# Reshaping a minibinder's interface with PSF1

The starting design was a helical, 94-residue minibinder lying against the helices of DNA replication complex GINS protein PSF1 from Xenopus laevis. All structures were computer models, and effects on binding were predicted from them rather than measured.

Target sequence: MFCEKAIELIRELQRASDGQLPAFNEDGIRQILEEMKALYEQNQADVNEAKTEGRSDLIPTIKFRHCCLLRNRRCIVAYLYDRLLRIRALRWEYGSVLPSALRFHMSTEEMDWFNQYKRSLATYMRSLGGEEGLDITQDMKPPKSLYIEVRCLRDYGEFEIDDGTTILLKKNSQHFLPRWKCEQLIRQGVLEHVLS

Starting binder: GDEEEIDRLLQDIAITKLLLNPEAGGHYLAAKMLELAAGADDGELSKEEMEEKVDEMLSFVNENTDVPVTKEQFKEFLKDLLPDGSESLQEFLS

In silico complex, binder last:
């Protein structure tokens, strides 16, 4: 049945929770585009023949393929658009440097768009502060729910945070760190959340 | 009649050809639609600026299709693709 891969592509994205970004489905996109190319070429030839040789008997088939093309094109653009929405939201949740796991899920085009988006956002923040600019990500601290205070329960060693800074996690040391950086270490018993 | 329907199909086919190149077509359209929707929803783009972005997209389309596409045809194409979540962009394209 036509358009099955396109519908599956959308369902894959919809099954992911808000804030999650599944790996970009390059194989699925390629298969859909191959289906679209075949439909396009067959339709182009048949439309030309219907017009030049009066083959009105071809029109029902042409219309069917056109509906398939329209459905496929809606799904592809919707898939790409929704992923960009999710990627935009990730900039605000994680800052300008995304975790490597999320970056591995992004296509080259998505990374290029993300980098352009970061530059546009930086320019906008600069315009808010007049001539010197204003970095709302640095001048306005994230909500406390995004950062938590943690205590090291045992020596772990060096730990890299978002800006490339490395901190030393020593037994009984306390740190103010992004919640998402701490989750696995808390589960492993390396860190504990210090509740206020 | 049948001839008018065939002419509409030819124009839709020409626009759809753009999406056969994902680097030049599908991603470009998705990114530009997101920029329009964000600008419309946040009020960062005036209606004049939104028309300029549509003109830019239309120029890209006409450089990459064999059949000329009018601005009215292109706006209808964008409405067909528009996610339901952008009421301001839907109003602009109407």

The binder's helix 1 supplied the longest contact, running from the target's I59 and V47, past H66 and Y40, to M36. Helix 2 rested on the target's Y81, L84 and W113, while helix 4 covered its R73, R74 and V77.

## Design 1

L20F/A37R/A38M was predicted to boost binding and became the best design so far. The new phenylalanine kept target M36 but exchanged K37 and Y40 for L33, R73 and I76. Both alanines had only grazed the target, whereas R37 lay against target Y81 and M38 reached target Y81, L84, R88 and W113. The binder shifted, adding a hydrogen bond from D41 to target Y81 and a salt bridge from D42 to target R88. Fuller coverage of two largely hydrophobic patches probably helped, though no substitution was tested alone.

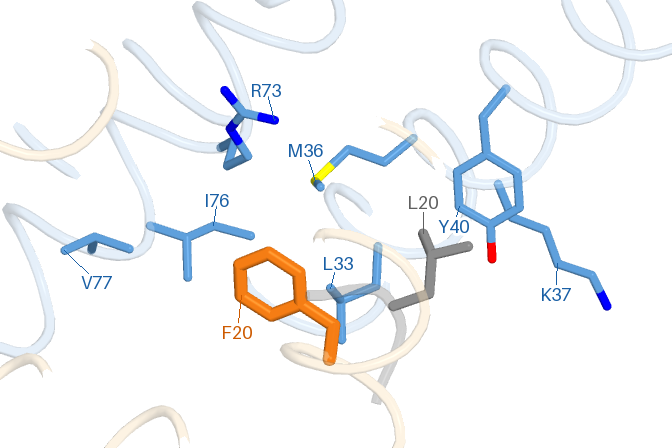
L20F, with the old side chain gray, the new one orange and target residues, including L33, M36 and I76, blue. Each close-up shows one of several predicted models, with close polar atoms joined by dashes; the text follows the consensus of the predictions, so the two can differ.

## Design 2

L10E/I13L left predicted binding about the same and was not kept. E10 stayed against target V47 and paired with target K51, but the binder's D7 lost that lysine, so one salt bridge seemingly just replaced another. L13 added target N43 to the existing packing on Y40 and Q44.

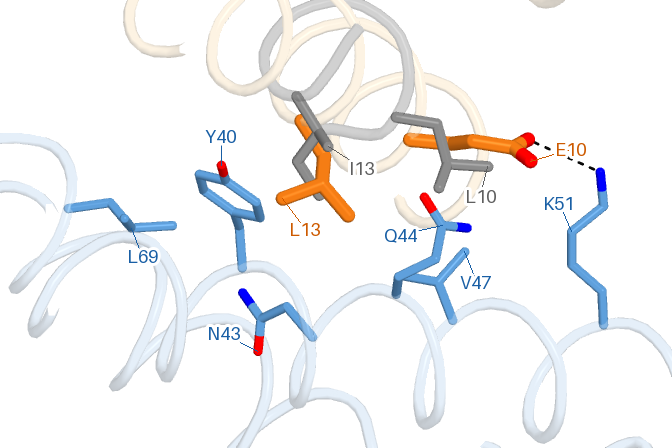
L10E/I13L beside target Y40, N43, V47 and K51.

## Design 3

I13L/H27N/L89F was predicted to diminish binding sharply. In a shifted pose, L13 held target Y40 but lost Q44, and N27 only brushed target E109, to which histidine had hydrogen-bonded. Binder position 89 had no stable target contact before or after, so any effect there was presumably indirect.

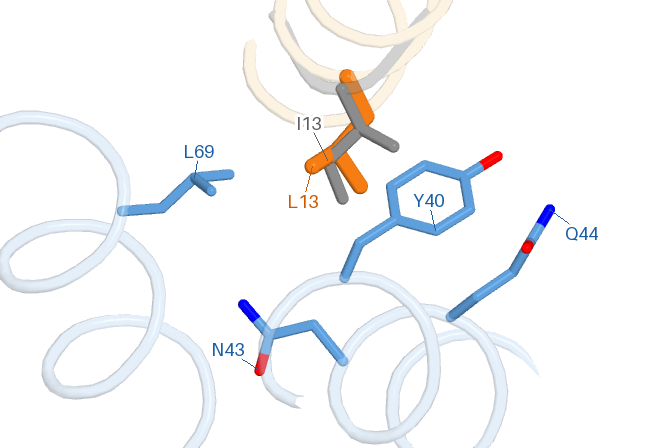
I13L with target Y40, N43, Q44 and L69.

## Design 4

With M33Y/L81E/L82V, predicted binding hardly moved, and the set was dropped. Y33 packed against target V77, which methionine had only skimmed, while E81 and V82 let go of it. E81 instead formed salt bridges with target R73 and R74, perhaps compensating for the lost leucine packing.

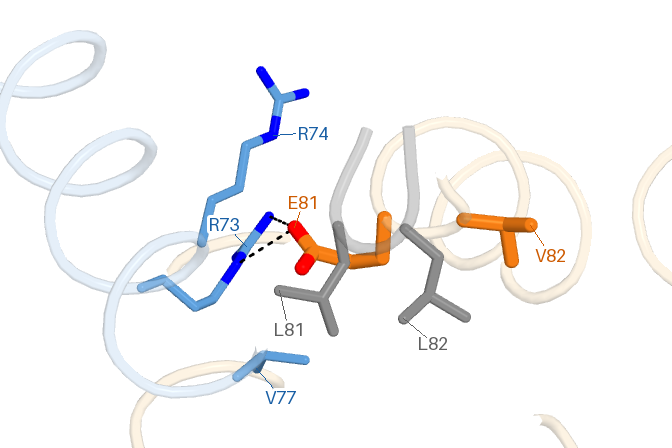
L81E/L82V near target R73, R74 and V77.

## Design 5

D2Y/D80Q was predicted to diminish binding greatly. Y2 traded a salt bridge with target K63 for packing on A50 and I59 and a hydrogen bond to the A50 backbone. Q80, like the aspartate, made only glancing contact. Removing two negative charges near basic target residues may have hurt, but the contacts did not explain so large a loss.

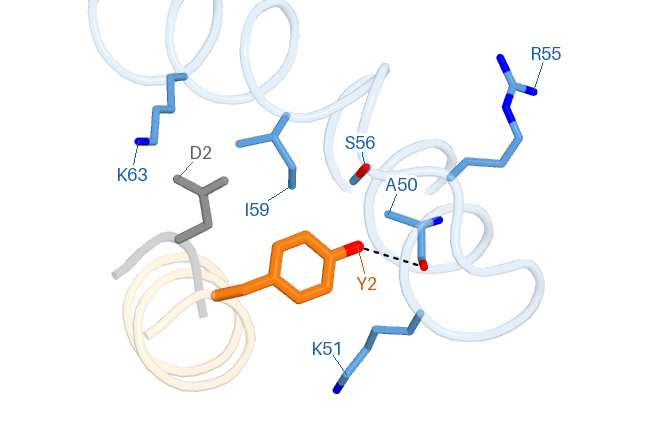
D2Y with target A50, I59 and K63.

## Design 6

L9K/D12T/M33I/L81Y was predicted to diminish binding severely. The binder could not be placed reliably, leaving no new contacts to interpret. Previously, its L9 and D12 had both engaged target H66, and L81 had covered target R73 and V77, so two parts of the interface may have been disturbed together.

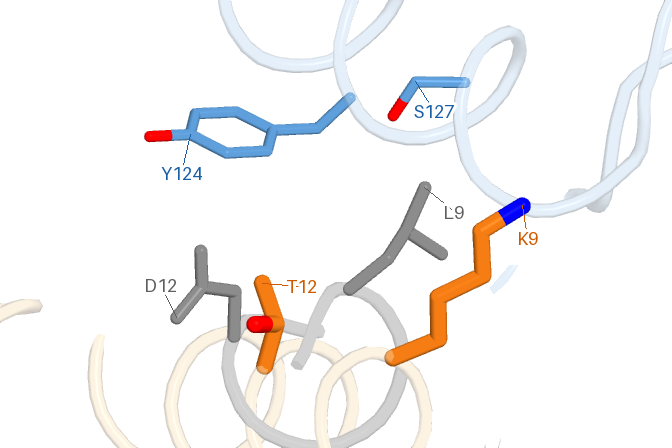
L9K/D12T with target Y124 and S127, the old binder superposed on the new pose.

## Design 7

L9F/D42S/D80E was predicted to diminish binding slightly. F9 extended the packing from target H66 to V47 and I62, and E80 gained a salt bridge with target R74. However, S42 gave up the bridge to target R88, and the binder's D12 lost its hydrogen bond to target H66. These losses may have narrowly outweighed the gains.

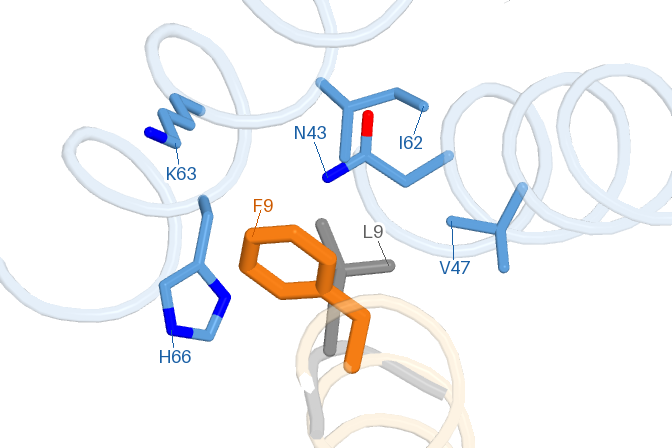
L9F among target V47, I62 and H66.

## Design 8

M38W/P83Y was predicted to diminish binding. Tryptophan kept methionine's partners and added target L85 and Y117, while Y83 lay on target R74 as proline had. Helix 1, meanwhile, lost contacts with target Q44, K51 and H66. Accommodating the bulkier rings may have compromised the fit elsewhere.

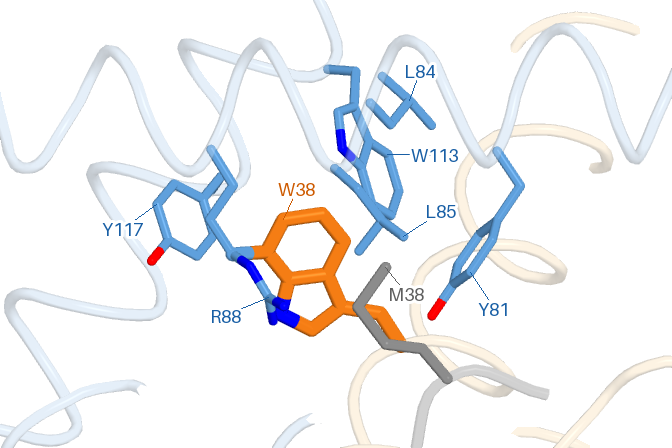
M38W amid target Y81, L85, W113 and Y117.

## Design 9

L9Y/H27S/D80N made little difference to predicted binding and was set aside. The binder shifted, with Y9 reaching target V47 and I62 as well as H66, and N80 making a backbone hydrogen bond with target R74. S27 lost histidine's hold on target E109, possibly offsetting those additions.

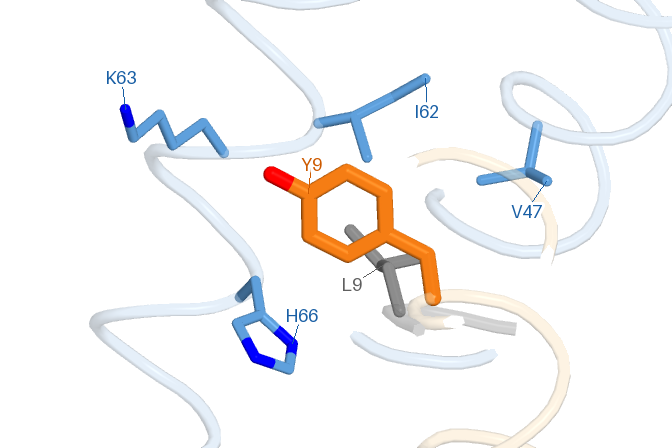
L9Y with target V47, I62 and H66, the old binder overlaid on the new pose.

## Design 10

Predicted binding was essentially unchanged by L10E/D42S, and neither substitution was retained. E10 again took over target K51 from the binder's D7. Serine lost the salt bridge to target R88, suggesting that this pairing was dispensable here.

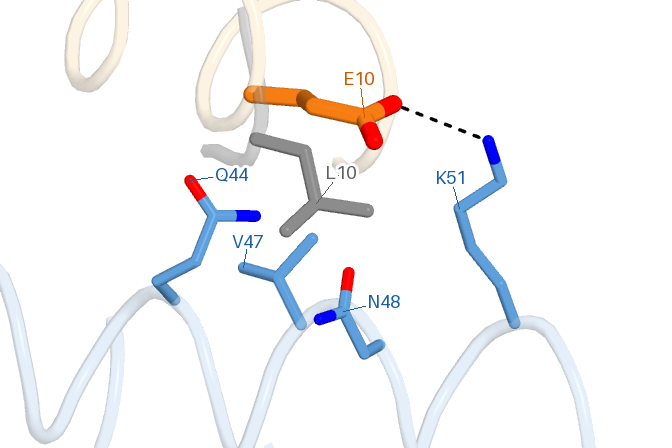
L10E beside target V47 and K51.

## Design 11

I6L/L9Y was predicted to boost binding, and both substitutions joined the best design so far. Where isoleucine had met only target V47, L6 also reached A50 and K51. Y9 spread from target H66 onto V47 and I62, and no contacts were lost elsewhere. Broader packing along the start of helix 1 was the likely benefit.

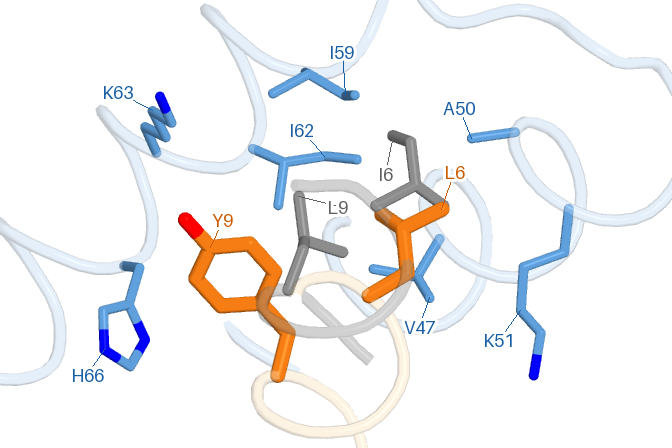
I6L/L9Y against target V47, A50, K51, I62 and H66.

## Design 12

On this new background, L10E/I13L was predicted to diminish binding, though with some uncertainty. L13 kept isoleucine's partners. E10 paired with target K51, but this time both it and the binder's Y9 lost target V47. The charge pair may not have repaid that hydrophobic contact.

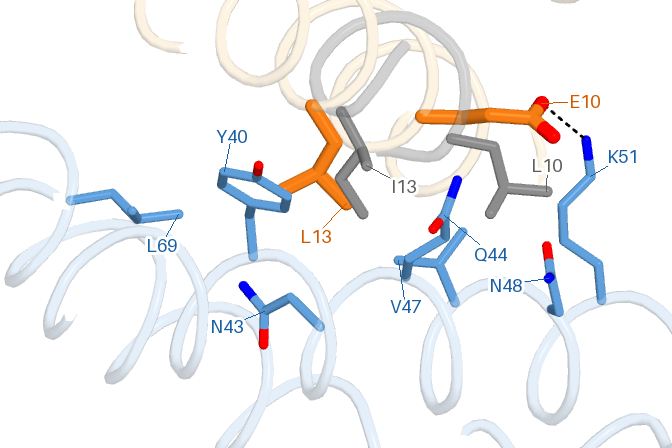
L10E/I13L with target Y40, Q44, V47 and K51.

## Design 13

K17F/F20Q/E35N/D41Q was predicted to diminish binding drastically. No trustworthy arrangement of the complex emerged. Putting polar glutamine where F20 had met target L33, M36 and I76 was a plausible cause. However, K17 had packed on target Y40 and D41 had hydrogen-bonded to target Y81, so the blame could not be assigned to one position.

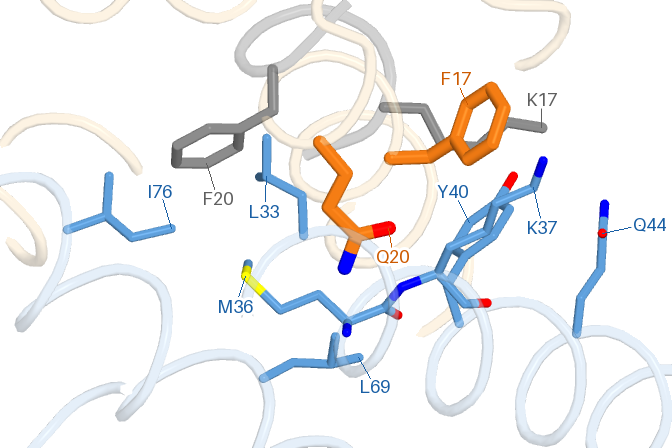
K17F/F20Q with target L33, M36, Y40 and I76.

## Design 14

L10E/I13L/L19M was roughly neutral for predicted binding and was not carried forward. E10 again exchanged target V47 for K51, L13 kept the same neighbours, and binder position 19 still had no consistent partner. The binder's P22 gained target L33, but the contacts did not clearly explain the difference from design 12.

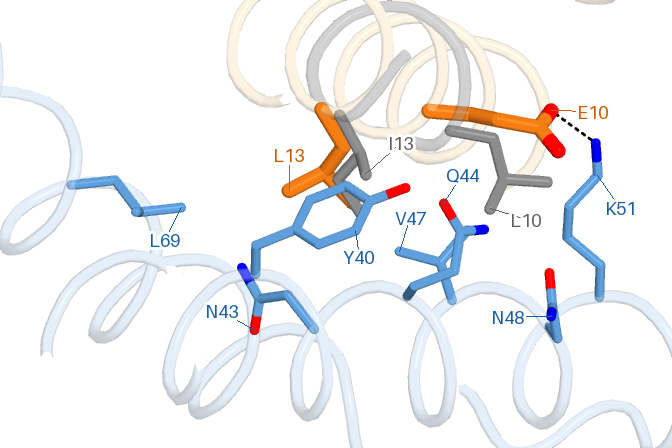
L10E/I13L alongside target Y40, N43, V47 and K51.

## Design 15

Y9E/F20M/D80W was predicted to diminish binding strongly. Yet E9 and M20 retained their predecessors' packing partners, E9 added hydrogen bonds to target N43 and H66, and W80 reached target D163. The contacts alone therefore explained little. A charge beside target V47 and I62, or a flexible chain replacing the F20 ring, may have been costly.

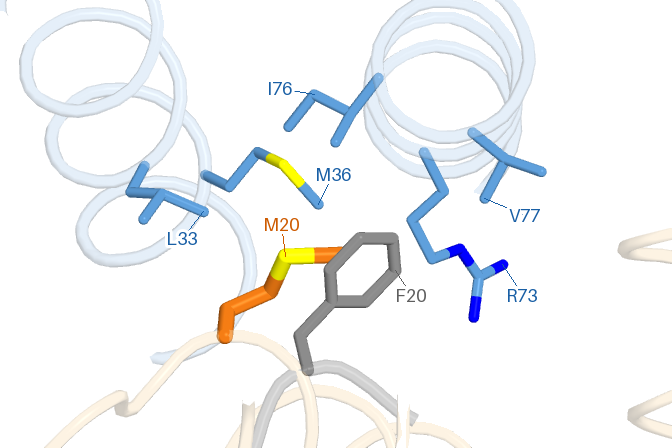
F20M among target L33, M36, R73 and I76.

## Design 16

I13L/A30I/A31T/L82F was predicted to boost binding slightly, making this the best design so far. L13 preserved the packing on target Y40, N43 and Q44. I30 and T31 just reached target L80 and W113, respectively, where the alanines had made no lasting contact, and F82 turned a light touch on target V77 into proper packing. Small improvements in fit probably added up.

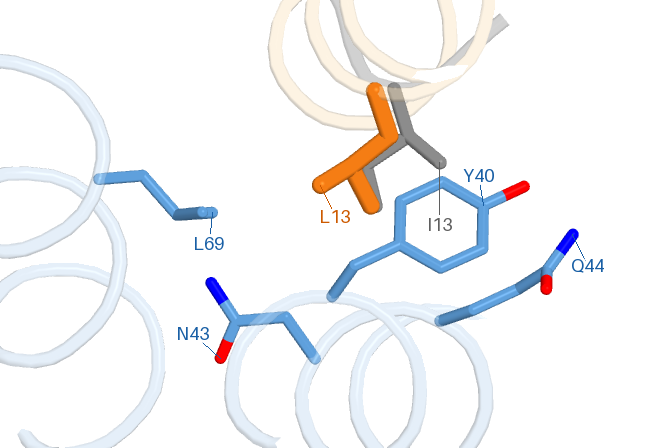
I13L beside target Y40, N43 and Q44.

## Design 17

Y9L/D42S/Q73V/D80N left predicted binding level and was not adopted. L9 covered target I62 and H66 as tyrosine had, suggesting that the ring was not essential. S42 lost the bridge to target R88, N80 added a hydrogen bond to target D163, and binder position 73 stayed off the interface.

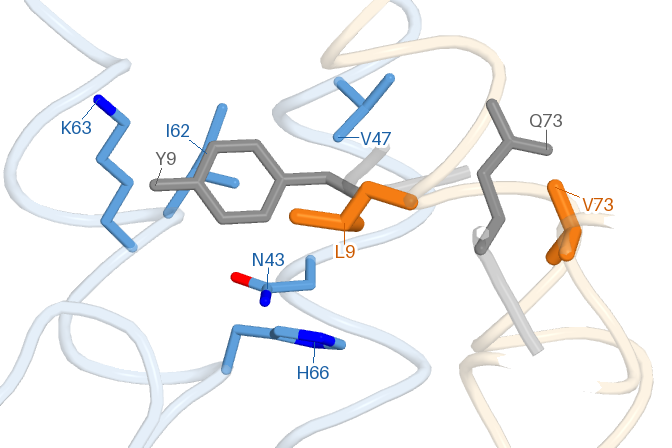
Y9L/Q73V, shown with target V47, I62 and H66.

## Design 18

E44L/L81Y was predicted to diminish binding substantially. Glutamate had skimmed target K144 and S145, whereas L44 packed on target Y117, Y124 and L146. Y81 on the binder kept leucine's partners and hydrogen-bonded to target R73. Meanwhile F20 lost target M36 and R73, so the new contacts may have come at the expense of a more valuable site.

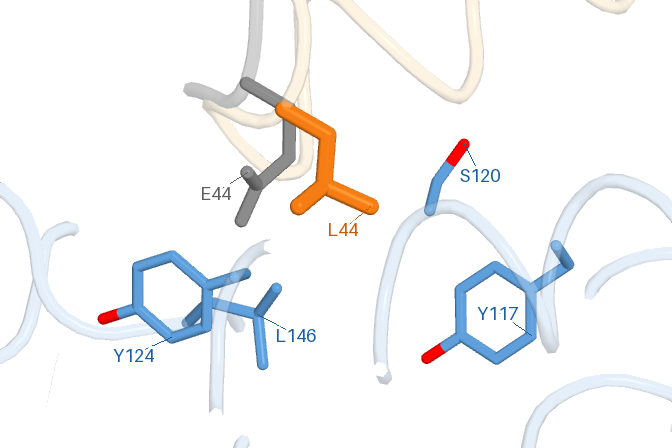
E44L with target Y117, Y124 and L146, the old binder superposed on the new pose.

## Design 19

D12E/L19M/H27N produced no appreciable change in predicted binding and was not kept. E12 preserved aspartate's packing on target H66 and salt bridge with R73, and M19 reached that same arginine. N27 kept the contact with target E109 and added a hydrogen bond, while the binder's K17 and D41 lost target Y40 and Y81, respectively. Gains and losses apparently balanced.

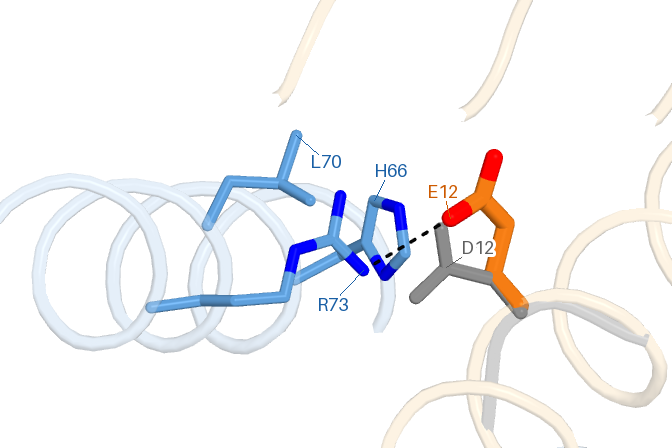
D12E near target H66, L70 and R73.

## What the target wants from a binder

Design 16 was the best overall, carrying I6L/L9Y/I13L/L20F/A30I/A31T/A37R/A38M/L82F. Its interface was modelled with confidence, and it was predicted to bind far better than the start.

Final binder: GDEEELDRYLQDLAITKLLFNPEAGGHYLITKMLELRMGADDGELSKEEMEEKVDEMLSFVNENTDVPVTKEQFKEFLKDLFPDGSESLQEFLS

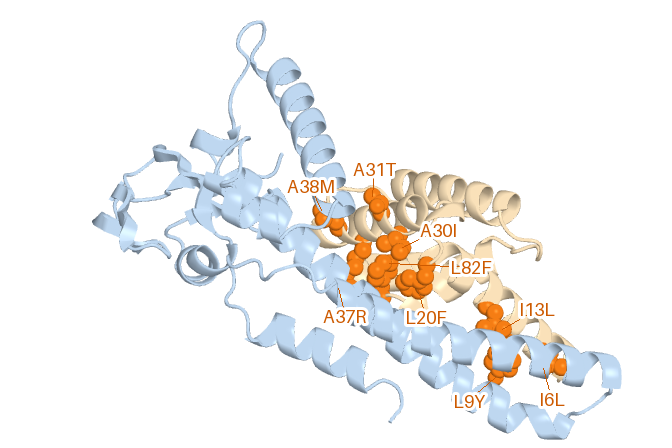
The final complex, with the target pale blue, the binder pale orange and side chains that differ from the start as orange spheres.

The predictions favored a hydrophobic face along helix 1: leucines at 6 and 10 around target V47, tyrosine or leucine at 9 against target I62 and H66, leucine or isoleucine at 13 on target Y40, and phenylalanine at 20 against target L33, M36 and I76. Either acidic residue at 12 suited target H66 and R73. On helix 2, they favored L34, R37 and M38 around target Y81, with the binder's L81 and F82 covering target V77. Binder positions 27 and 42 tolerated other polar residues in some combinations.

The predictions argued against charge at binder position 9, replacing F20, tryptophan at 38, and tyrosine at 2 or 81, although each was tested only alongside other substitutions. Extra salt bridges brought no clear benefit. Overall, they favored side chains that extended hydrophobic packing while leaving the rest of the interface well seated.